User: The target is a PF12512 family protein from Paraburkholderia.

Target sequence: MNQQPVAVTIAQLECAINHWRDRRPAADEDKPVLCAEARVLADVYGLLIYSGAPSVEYSTLNAMQRDALAAVLR

Starting nanobody, numbered sequentially like the target: QLQLQESGPGLVKPSETLSLTCTVSGGSISNDYYIWGWIRQPPGKGLEWIGHIYGDGSTLYEPSLENRVTISVDTSKNQFSLKLSSVTAADTAVYYCARGNLSTFSAHRGQGTLVTVSS

A model of the two together, with the target as the first chain:
């Protein structure tokens, strides 16, 4: 009974980042600003794209990262 | 057209500080949808993430390097930089700067610059 992924892929991170950007868009100010959920996912995304890894183990994520992913994994 | 160019000394003595600059043209460094990274590839090894910095100056570093690394941004010059202190031969690598785009999910990496740590 596996209710969470073993691995989180780049595609899943992109989907989650897009979800939060759409839900909490930048203010009408001239500068785009990432919400907190998108920022903690961006930390993981940057690690993967720069290290060349296709995925990260779900167990290595912190609570904020897991919470941000929960909206997409439901 | 986005271009990233690494610059800095190609030879650094042990115990000194490795200092590199990435000059960005064809795009603004202050955009919050970008993450600006430093990567290295030691001879015969895979890519190693060193860290990244956001347009607002906040950073994340590889834990094993955290006590020796500083990444910073200079928006007036459209540049970001890497300083790695107390270098040893293990720090010899090709160093790349990079941009990740959090809206299009594209990535761009510079051509890389070899830094050799040697007496």
């Amino acid at each position: 009974m596996n209710q969470q992924p073993v691995a989180v892929t780049i595609a899943q991170l992109e989907c989650a980042i897009n979800h939060w950007r759409d839900r909490r868009p930048a203010a009408d100010e001239d500068k785009p600003v990432l919400c907190a959920e998108a920022r903690v996912l961006a930390d993981v995304y940057g690690l993967l794209i720069y290290s060349g890894a296709p995925s990260v183990e779900y167990s290595t994520l912190n609570a904020m990262q897991r919470d941000a992913l929960a909206a997409v994994l439901r | 057209q986005l271009q990233l160019q690494e610059s800095g000394p190609g030879l650094v003595k042990p115990s000194e500080t490795l200092s590199l600059t990435c000059t960005v043209s064809g795009g603004s460094i202050s955009n919050d949808y970008y993450i600006w990274g430093w990567i290295r590839q030691p001879p015969g090894k895979g890519l190693e993430w060193i860290g990244h910095i956001y347009g607002d100056g906040s950073t994340l570093y590889e834990p094993s390097l955290e006590n020796r690394v500083t990444i910073s941004v200079d928006t007036s010059k459209n540049q970001f930089s890497l300083k790695l202190s107390s270098v040893t031969a293990a720090d010899t690598a090709v160093y790349y700067c990079a941009r990740g785009n959090l809206s299009t999910f594209s990535a761009h990496r510079g051509q890389g610059t070899l830094v050799t740590v040697s007496s």

Reply: All structures and outcomes here are computed predictions, with no binding measurements behind them.

User: Evaluate how S103N+F105V affects the binder, taking the starting design as the baseline.

Reply: It probably underperforms the baseline, which stays. In the binder's CDR3, Phe105 lies against target Glu14, Ile17, Asn18 and Tyr45, while Ser103 grazes target Arg21. The variant cannot be placed reliably on the target. Valine may be too small to cover that helical surface, but the two substitutions are not separated.

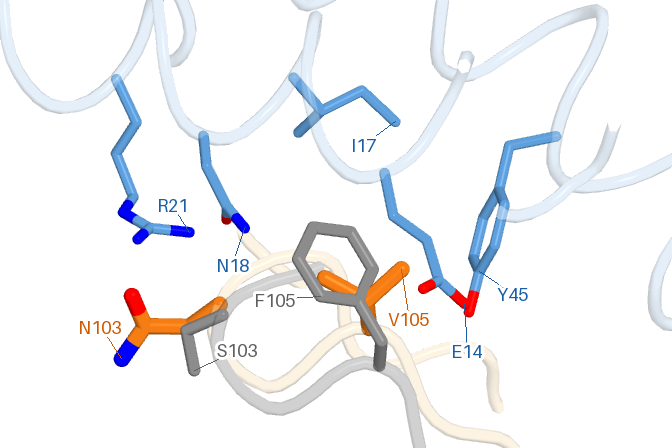
S103N+F105V near target Glu14, Ile17, Asn18, Arg21 and Tyr45, with old side chains gray, new ones orange and target residues blue. These views use one predicted model apiece and draw its polar contacts as dashes; the description keeps to bonds found in a majority of the models.

User: Would L102W+S103D hurt the binder's grip on the target?

Reply: Yes, it is predicted to weaken binding, so it is dropped. Binder Leu102 rests on target Ala42 and Tyr45, and tryptophan may be too bulky there. With no dependable model of this complex, the aspartate replacing Ser103 could also be responsible.

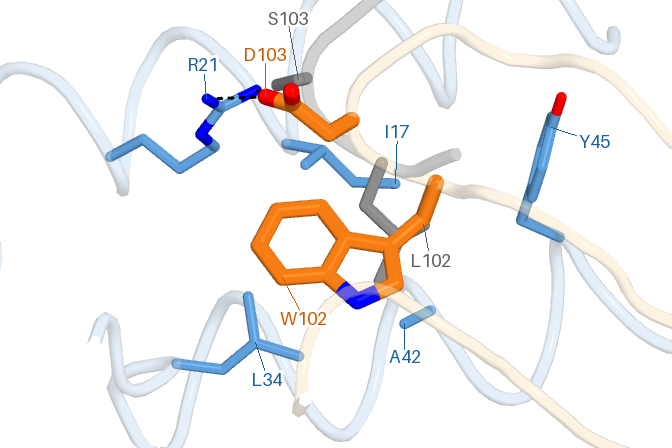
L102W+S103D beside target Arg21, Ala42 and Tyr45.

User: State whether G37V+S103E is favourable or unfavourable for binding.

Reply: Neither; it looks neutral in the prediction. Binder Val37 packs against target Tyr50, which glycine hardly reaches, and Glu103 turns a faint contact with target Arg21 into a salt bridge. Binder Arg99 and Ala107 also engage Tyr50, but Ile35 loses its packing and backbone hydrogen bond there, perhaps cancelling the gains. The baseline is unchanged.

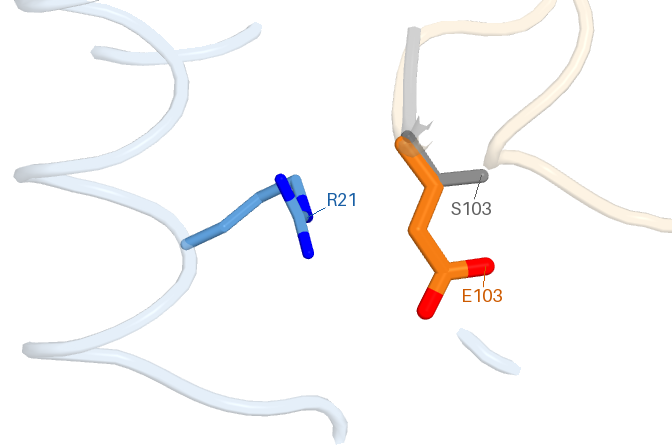
S103E next to target Arg21.

User: In what direction, if any, would Y33R+I35F move binding?

Reply: Downward, by the prediction, so neither is kept. In the binder's CDR1, Tyr33 leans on target Arg21, Pro32 and Leu34, and Ile35 meets target Tyr50. How the variant would sit is uncertain. Arginine might be repelled by Arg21, or the rigid phenylalanine ring might crowd the target's helix.

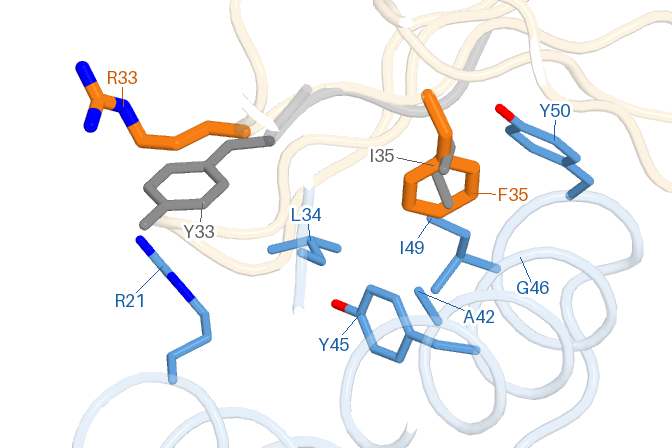
Y33R+I35F with target Arg21, Leu34, Tyr45 and Tyr50.

User: True or false: compared with the baseline, L60P changes binding very little.

Reply: False; predicted binding improves, and L60P joins the baseline. At this CDR2 position, leucine and proline both rest against target Asp43. The gains lie elsewhere: binder Trp49 now contacts target Gly46, and binder Tyr54 hydrogen-bonds to the backbone of target Arg39. Proline is compact and restricts the backbone, which may help its neighbours settle against the helix.

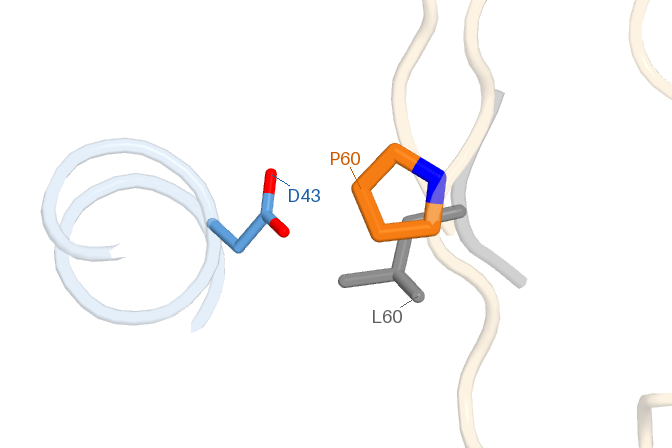
L60P beside target Asp43.

User: Evaluate D32V+I35M against this baseline.

Reply: It probably outperforms the baseline, and both substitutions are carried forward. Binder Asp32 touches target Val33, hydrogen-bonds to the Leu34 backbone and forms a salt bridge with Arg39. Val32 trades the polar links for nonpolar contact with the target loop at Ala26, Pro32, Val33 and Leu34, although binder Tyr33 loses Pro32.

Binder Met35 keeps the backbone hydrogen bond to target Tyr50, while its side chain lies along Ala42, Tyr45 and Gly46 instead of against Tyr50. A long, flexible chain plausibly suits that stretch of helix, but this variant cannot divide the credit.

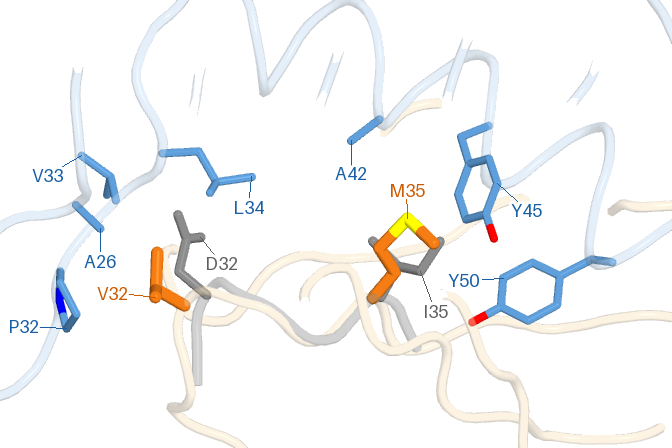
D32V+I35M among target Ala26, Pro32, Val33, Leu34, Ala42, Tyr45 and Tyr50.

User: Would W36D+G100E loosen the binder's hold?

Reply: Yes, weaker binding is expected, so the baseline stands. Binder position 36 only skims target Tyr50 with either residue. Glu100 keeps glycine's backbone hydrogen bond to Tyr50, packs against Tyr50 and Tyr45, and hydrogen-bonds to the latter. Binder Met35 and Tyr54 gain contacts too, while Val32 loses target Val33 and Leu34. These mixed changes do not readily explain the decline; losing the tryptophan might unsettle CDR1.

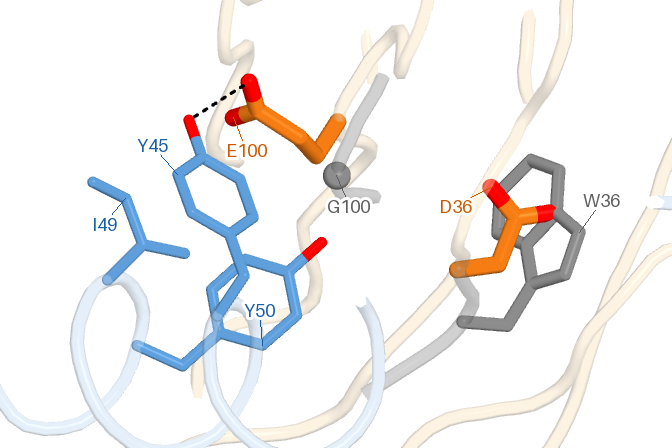
W36D+G100E near target Tyr45, Ile49 and Tyr50.

User: Is M35V favourable or unfavourable for binding?

Reply: Strongly unfavourable in the prediction, so Met35 stays. Valine preserves the backbone hydrogen bond to target Tyr50 but gives up the packing against Ala42, Tyr45 and Gly46. As a lone substitution, it shows that this side chain matters, probably because methionine reaches a surface that short, branched valine cannot.

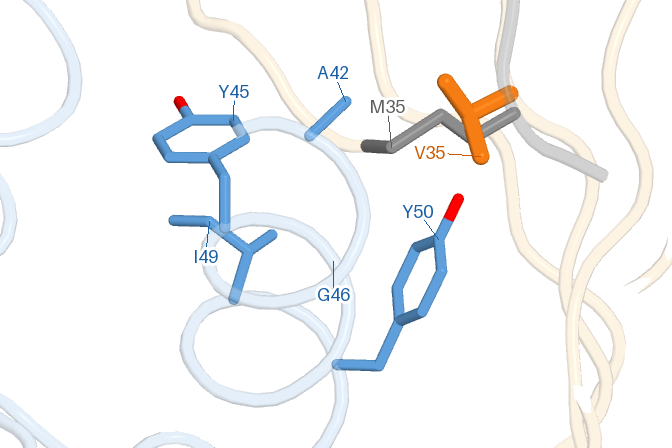
M35V facing target Ala42, Tyr45, Gly46 and Tyr50.

User: Which way, if any, would V32L+S103A move binding?

Reply: Neither way; predicted binding stays put, as does the baseline. Binder Leu32 misses target Ala26 but still covers Pro32, Val33 and Leu34. Binder Ala103, like serine, only brushes target Arg21, suggesting that the hydroxyl contributes little.

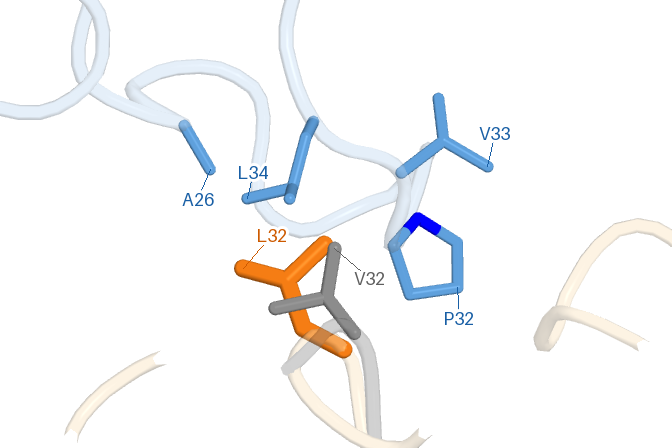
V32L against target Ala26, Pro32, Val33 and Leu34.

User: True or false: G100A makes very little difference to binding.

Reply: True, as modelled, and Gly100 is retained. Alanine keeps the backbone hydrogen bond to target Tyr50 and adds packing against that residue, while binder Tyr54 gains packing against target Asp43. There seems to be room for a methyl group, but the extra contact brings no clear benefit.

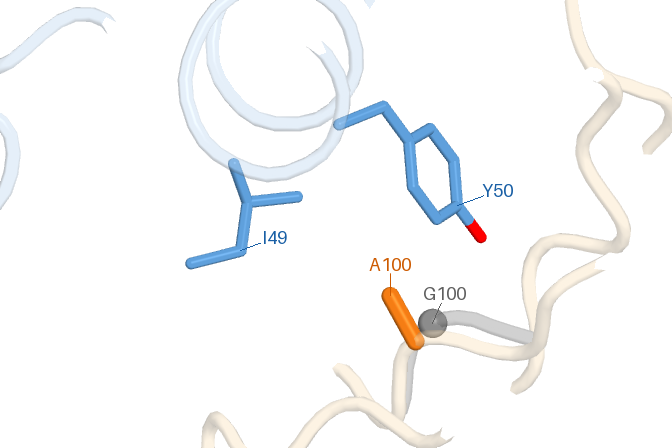
G100A beside target Ile49 and Tyr50.

User: Evaluate how S58G+A107E compares with the baseline.

Reply: It probably does better, and it becomes the new baseline. In the binder's CDR2, Gly58 gives up serine's hydrogen bond to target Arg39. In CDR3, Ala107 touches target Ile49, whereas the longer Glu107 lies against Tyr50. Binder Leu102 also loses a backbone hydrogen bond to target Arg21. The Tyr50 contact may help, but the contacts alone do not account for the gain, and neither substitution is tested alone.

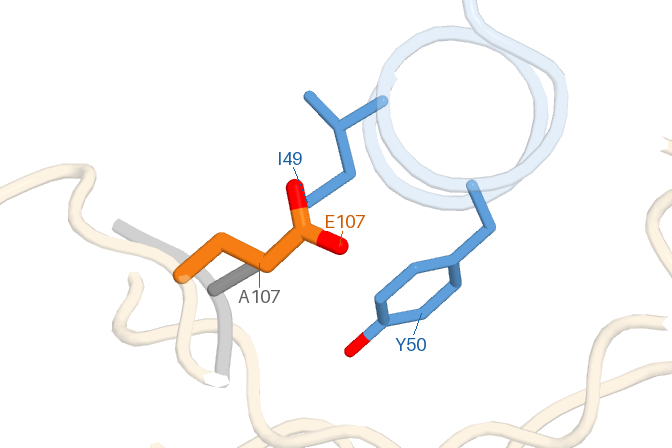
A107E next to target Ile49 and Tyr50.

User: Would V32I+Y54K hurt the binder's grip?

Reply: Yes, it is predicted to weaken binding greatly, and it is discarded. Binder Tyr54 packs against target Arg39 and Ala42 and hydrogen-bonds to both the side chain and backbone of Asp43. Lysine offers a salt bridge to Asp43 and a hydrogen bond to the Arg39 backbone, but loses the ring's packing.

Binder Ile32 drops target Ala26; elsewhere, binder Asp56 gains packing against target Arg39 and binder Leu47 leaves target Ser51. Since leucine is tolerated at 32, losing the tyrosine is the likelier cause.

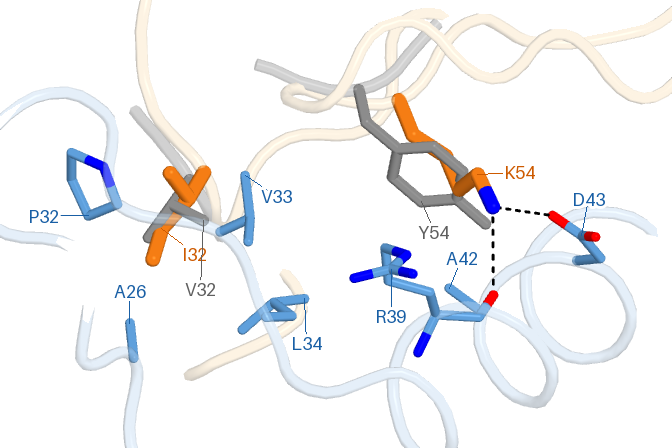
V32I+Y54K with target Pro32, Val33, Leu34, Arg39, Ala42 and Asp43.

User: State whether V32A is favourable or unfavourable.

Reply: Neither; the computed effect is about neutral, and Val32 remains. Alanine touches only target Pro32, giving up Ala26, Val33 and Leu34. Broad coverage of the loop from this position therefore seems dispensable.

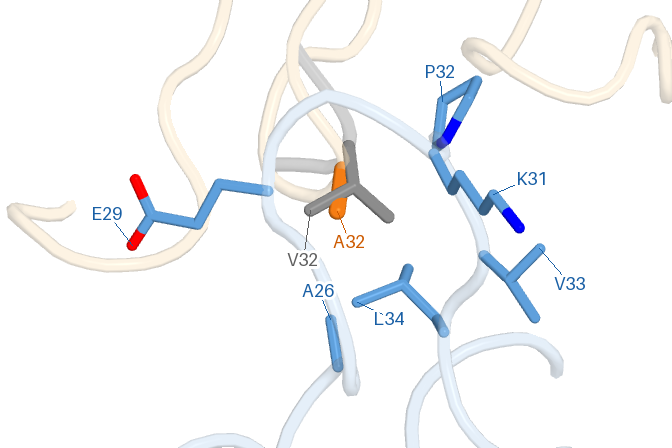
V32A near target Ala26, Pro32, Val33 and Leu34.

User: In what direction, if any, would R99P+L102I shift binding?

Reply: Sharply downward, according to the prediction, so the baseline holds. Binder Arg99 scarcely meets target Tyr50, whereas Pro99 and its neighbour Ala98 make backbone hydrogen bonds to it. Ile102 keeps leucine's contacts with target Ala42 and Tyr45 and adds Ile17 and Leu34, and binder Ser103 hydrogen-bonds to target Arg21.

Against that, binder Val32 loses target Ala26 and binder Leu47 loses target Ser51, which hardly explains so large a drop. Proline or the β-branched isoleucine may strain CDR3.

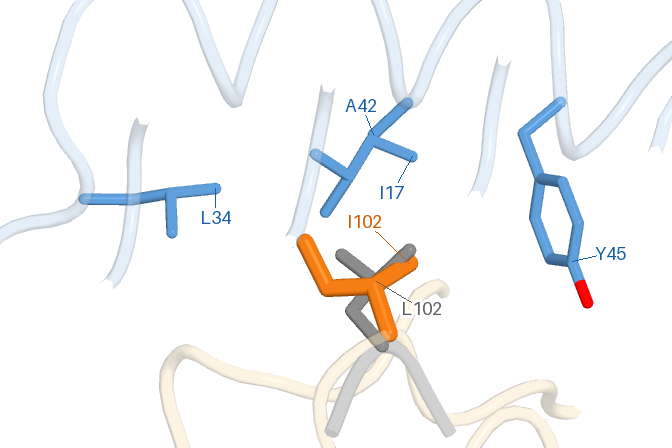
L102I among target Ile17, Leu34, Ala42 and Tyr45.

User: True or false: Y54L+L102A changes binding very little.

Reply: False; predicted binding deteriorates severely, and neither substitution is kept. No trustworthy bound arrangement emerges. Leucine cannot make binder Tyr54's side-chain hydrogen bonds to target Asp43, and alanine offers much less surface than Leu102 to target Ala42 and Tyr45. The pair may remove neighbouring supports on the same helix.

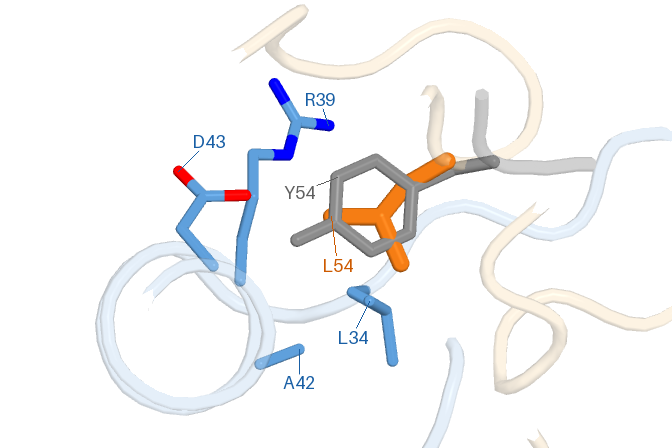
Y54L beside target Leu34, Arg39, Ala42 and Asp43.

User: Evaluate the effect of H52N relative to the baseline.

Reply: It probably underperforms, so His52 is kept. This CDR2 histidine sits against target Asp43, Gly46 and Tyr50, which asparagine only grazes. Binder Met35 picks up packing against target Ile49 and Tyr50, apparently without compensating. The ring likely fills space over Gly46 that the smaller amide leaves open.

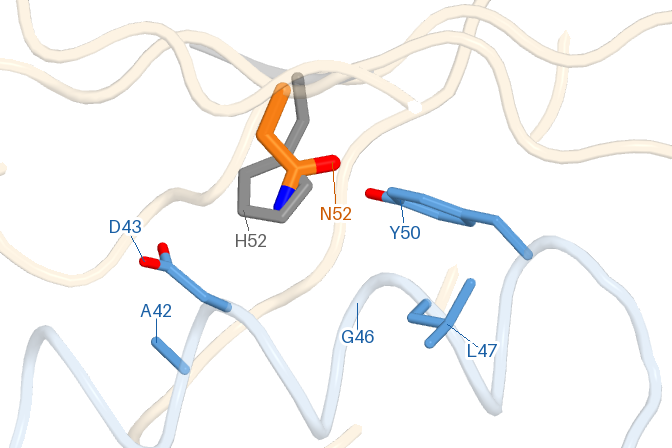
H52N facing target Asp43, Gly46 and Tyr50.

User: Would F105E+E107M hurt the binder's hold on the target?

Reply: Yes, modelled binding weakens, and the baseline is unchanged. Binder Phe105 covers target Glu14, Ile17, Asn18 and Tyr45. Glu105 hydrogen-bonds to Asn18, but loses Ile17 and Tyr45 and presses a negative charge against Glu14. Binder Met107 keeps the contact with target Tyr50 and adds Ile49. Repulsion and lost aromatic packing at 105 are the more plausible explanation, though the substitutions come together.

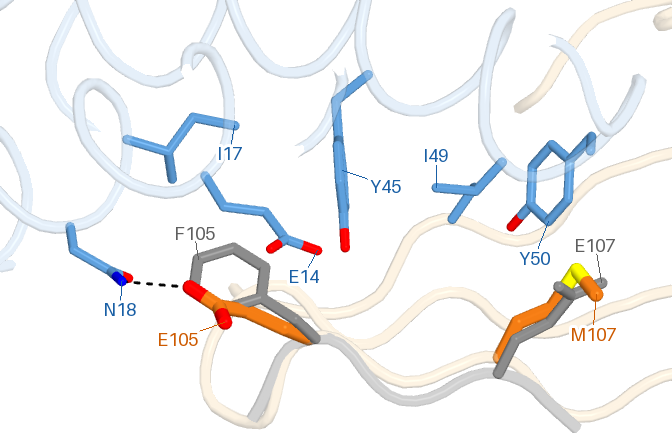
F105E+E107M with target Glu14, Ile17, Asn18, Tyr45, Ile49 and Tyr50.

User: Is V32W favourable or unfavourable for binding?

Reply: Unfavourable, as predicted, so Val32 stays. Tryptophan keeps target Pro32 and reaches Glu29, but loses Ala26, Val33 and Leu34. Alanine loses those same contacts without a clear penalty, so the problem is more likely fitting a bulky ring beside the loop.

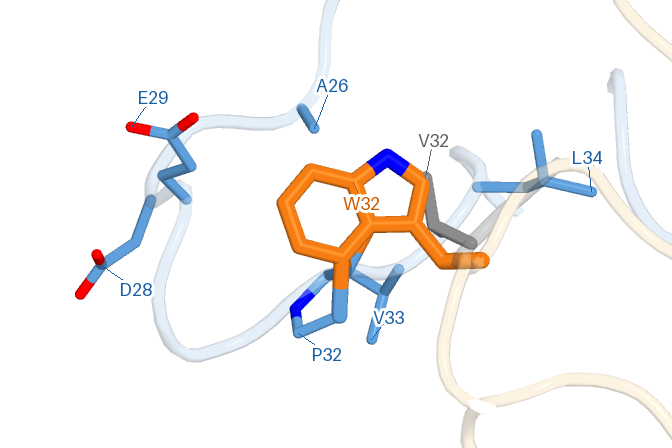
V32W near target Ala26, Glu29, Pro32, Val33 and Leu34.

User: Which design comes out best overall?

Reply: The one carrying D32V+I35M+S58G+L60P+A107E. It is predicted to bind far better than the starting nanobody, and its interface is modelled with confidence.

Final sequence: QLQLQESGPGLVKPSETLSLTCTVSGGSISNVYYMWGWIRQPPGKGLEWIGHIYGDGGTPYEPSLENRVTISVDTSKNQFSLKLSSVTAADTAVYYCARGNLSTFSEHRGQGTLVTVSS

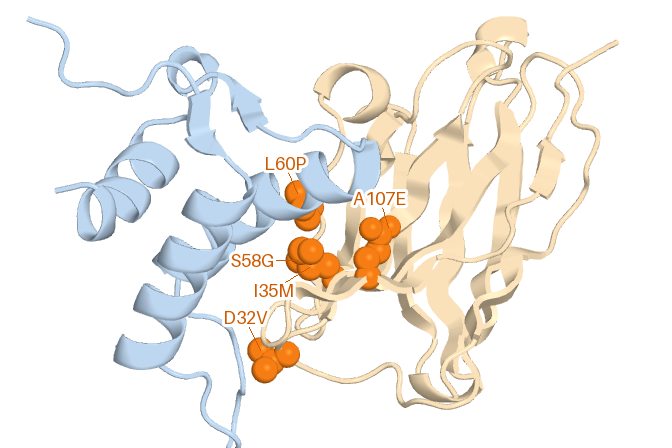
The final complex, with the target pale blue, the binder pale orange and side chains that differ from the start as orange spheres.

User: What does this target want from a binder?

Reply: The predictions favour close packing along the target helix from Arg39 to Ser51. The clearest evidence is for a long, flexible methionine at binder position 35 and a histidine ring at 52. Paired substitutions also point to Tyr54, which combines packing with hydrogen bonds to target Asp43, to Leu102 over target Ala42 and Tyr45, and to aromatic Phe105 by target Ile17. Proline is preferred to leucine at 60, and Gly58 and Glu107 are favoured as a pair.

Target Tyr50 is a hub, hydrogen-bonded by the binder backbone at 35 and 100 and surrounded by binder Ile39, Trp49, His52, Ala98 and Glu107. Binder Asp56 adds a salt bridge to target Arg39, though no variant tests it. Binder position 32 accepts small or medium nonpolar residues, 100 accepts glycine or alanine, and 103 shows some tolerance.

The predictions argue against shortening 35 or 52 and against tryptophan at 32. Less directly, they discourage replacing Tyr54, placing a negative charge at 105 beside target Glu14, and combining Pro99 with Ile102. They give no reason to expect that an added contact or salt bridge will by itself improve a design.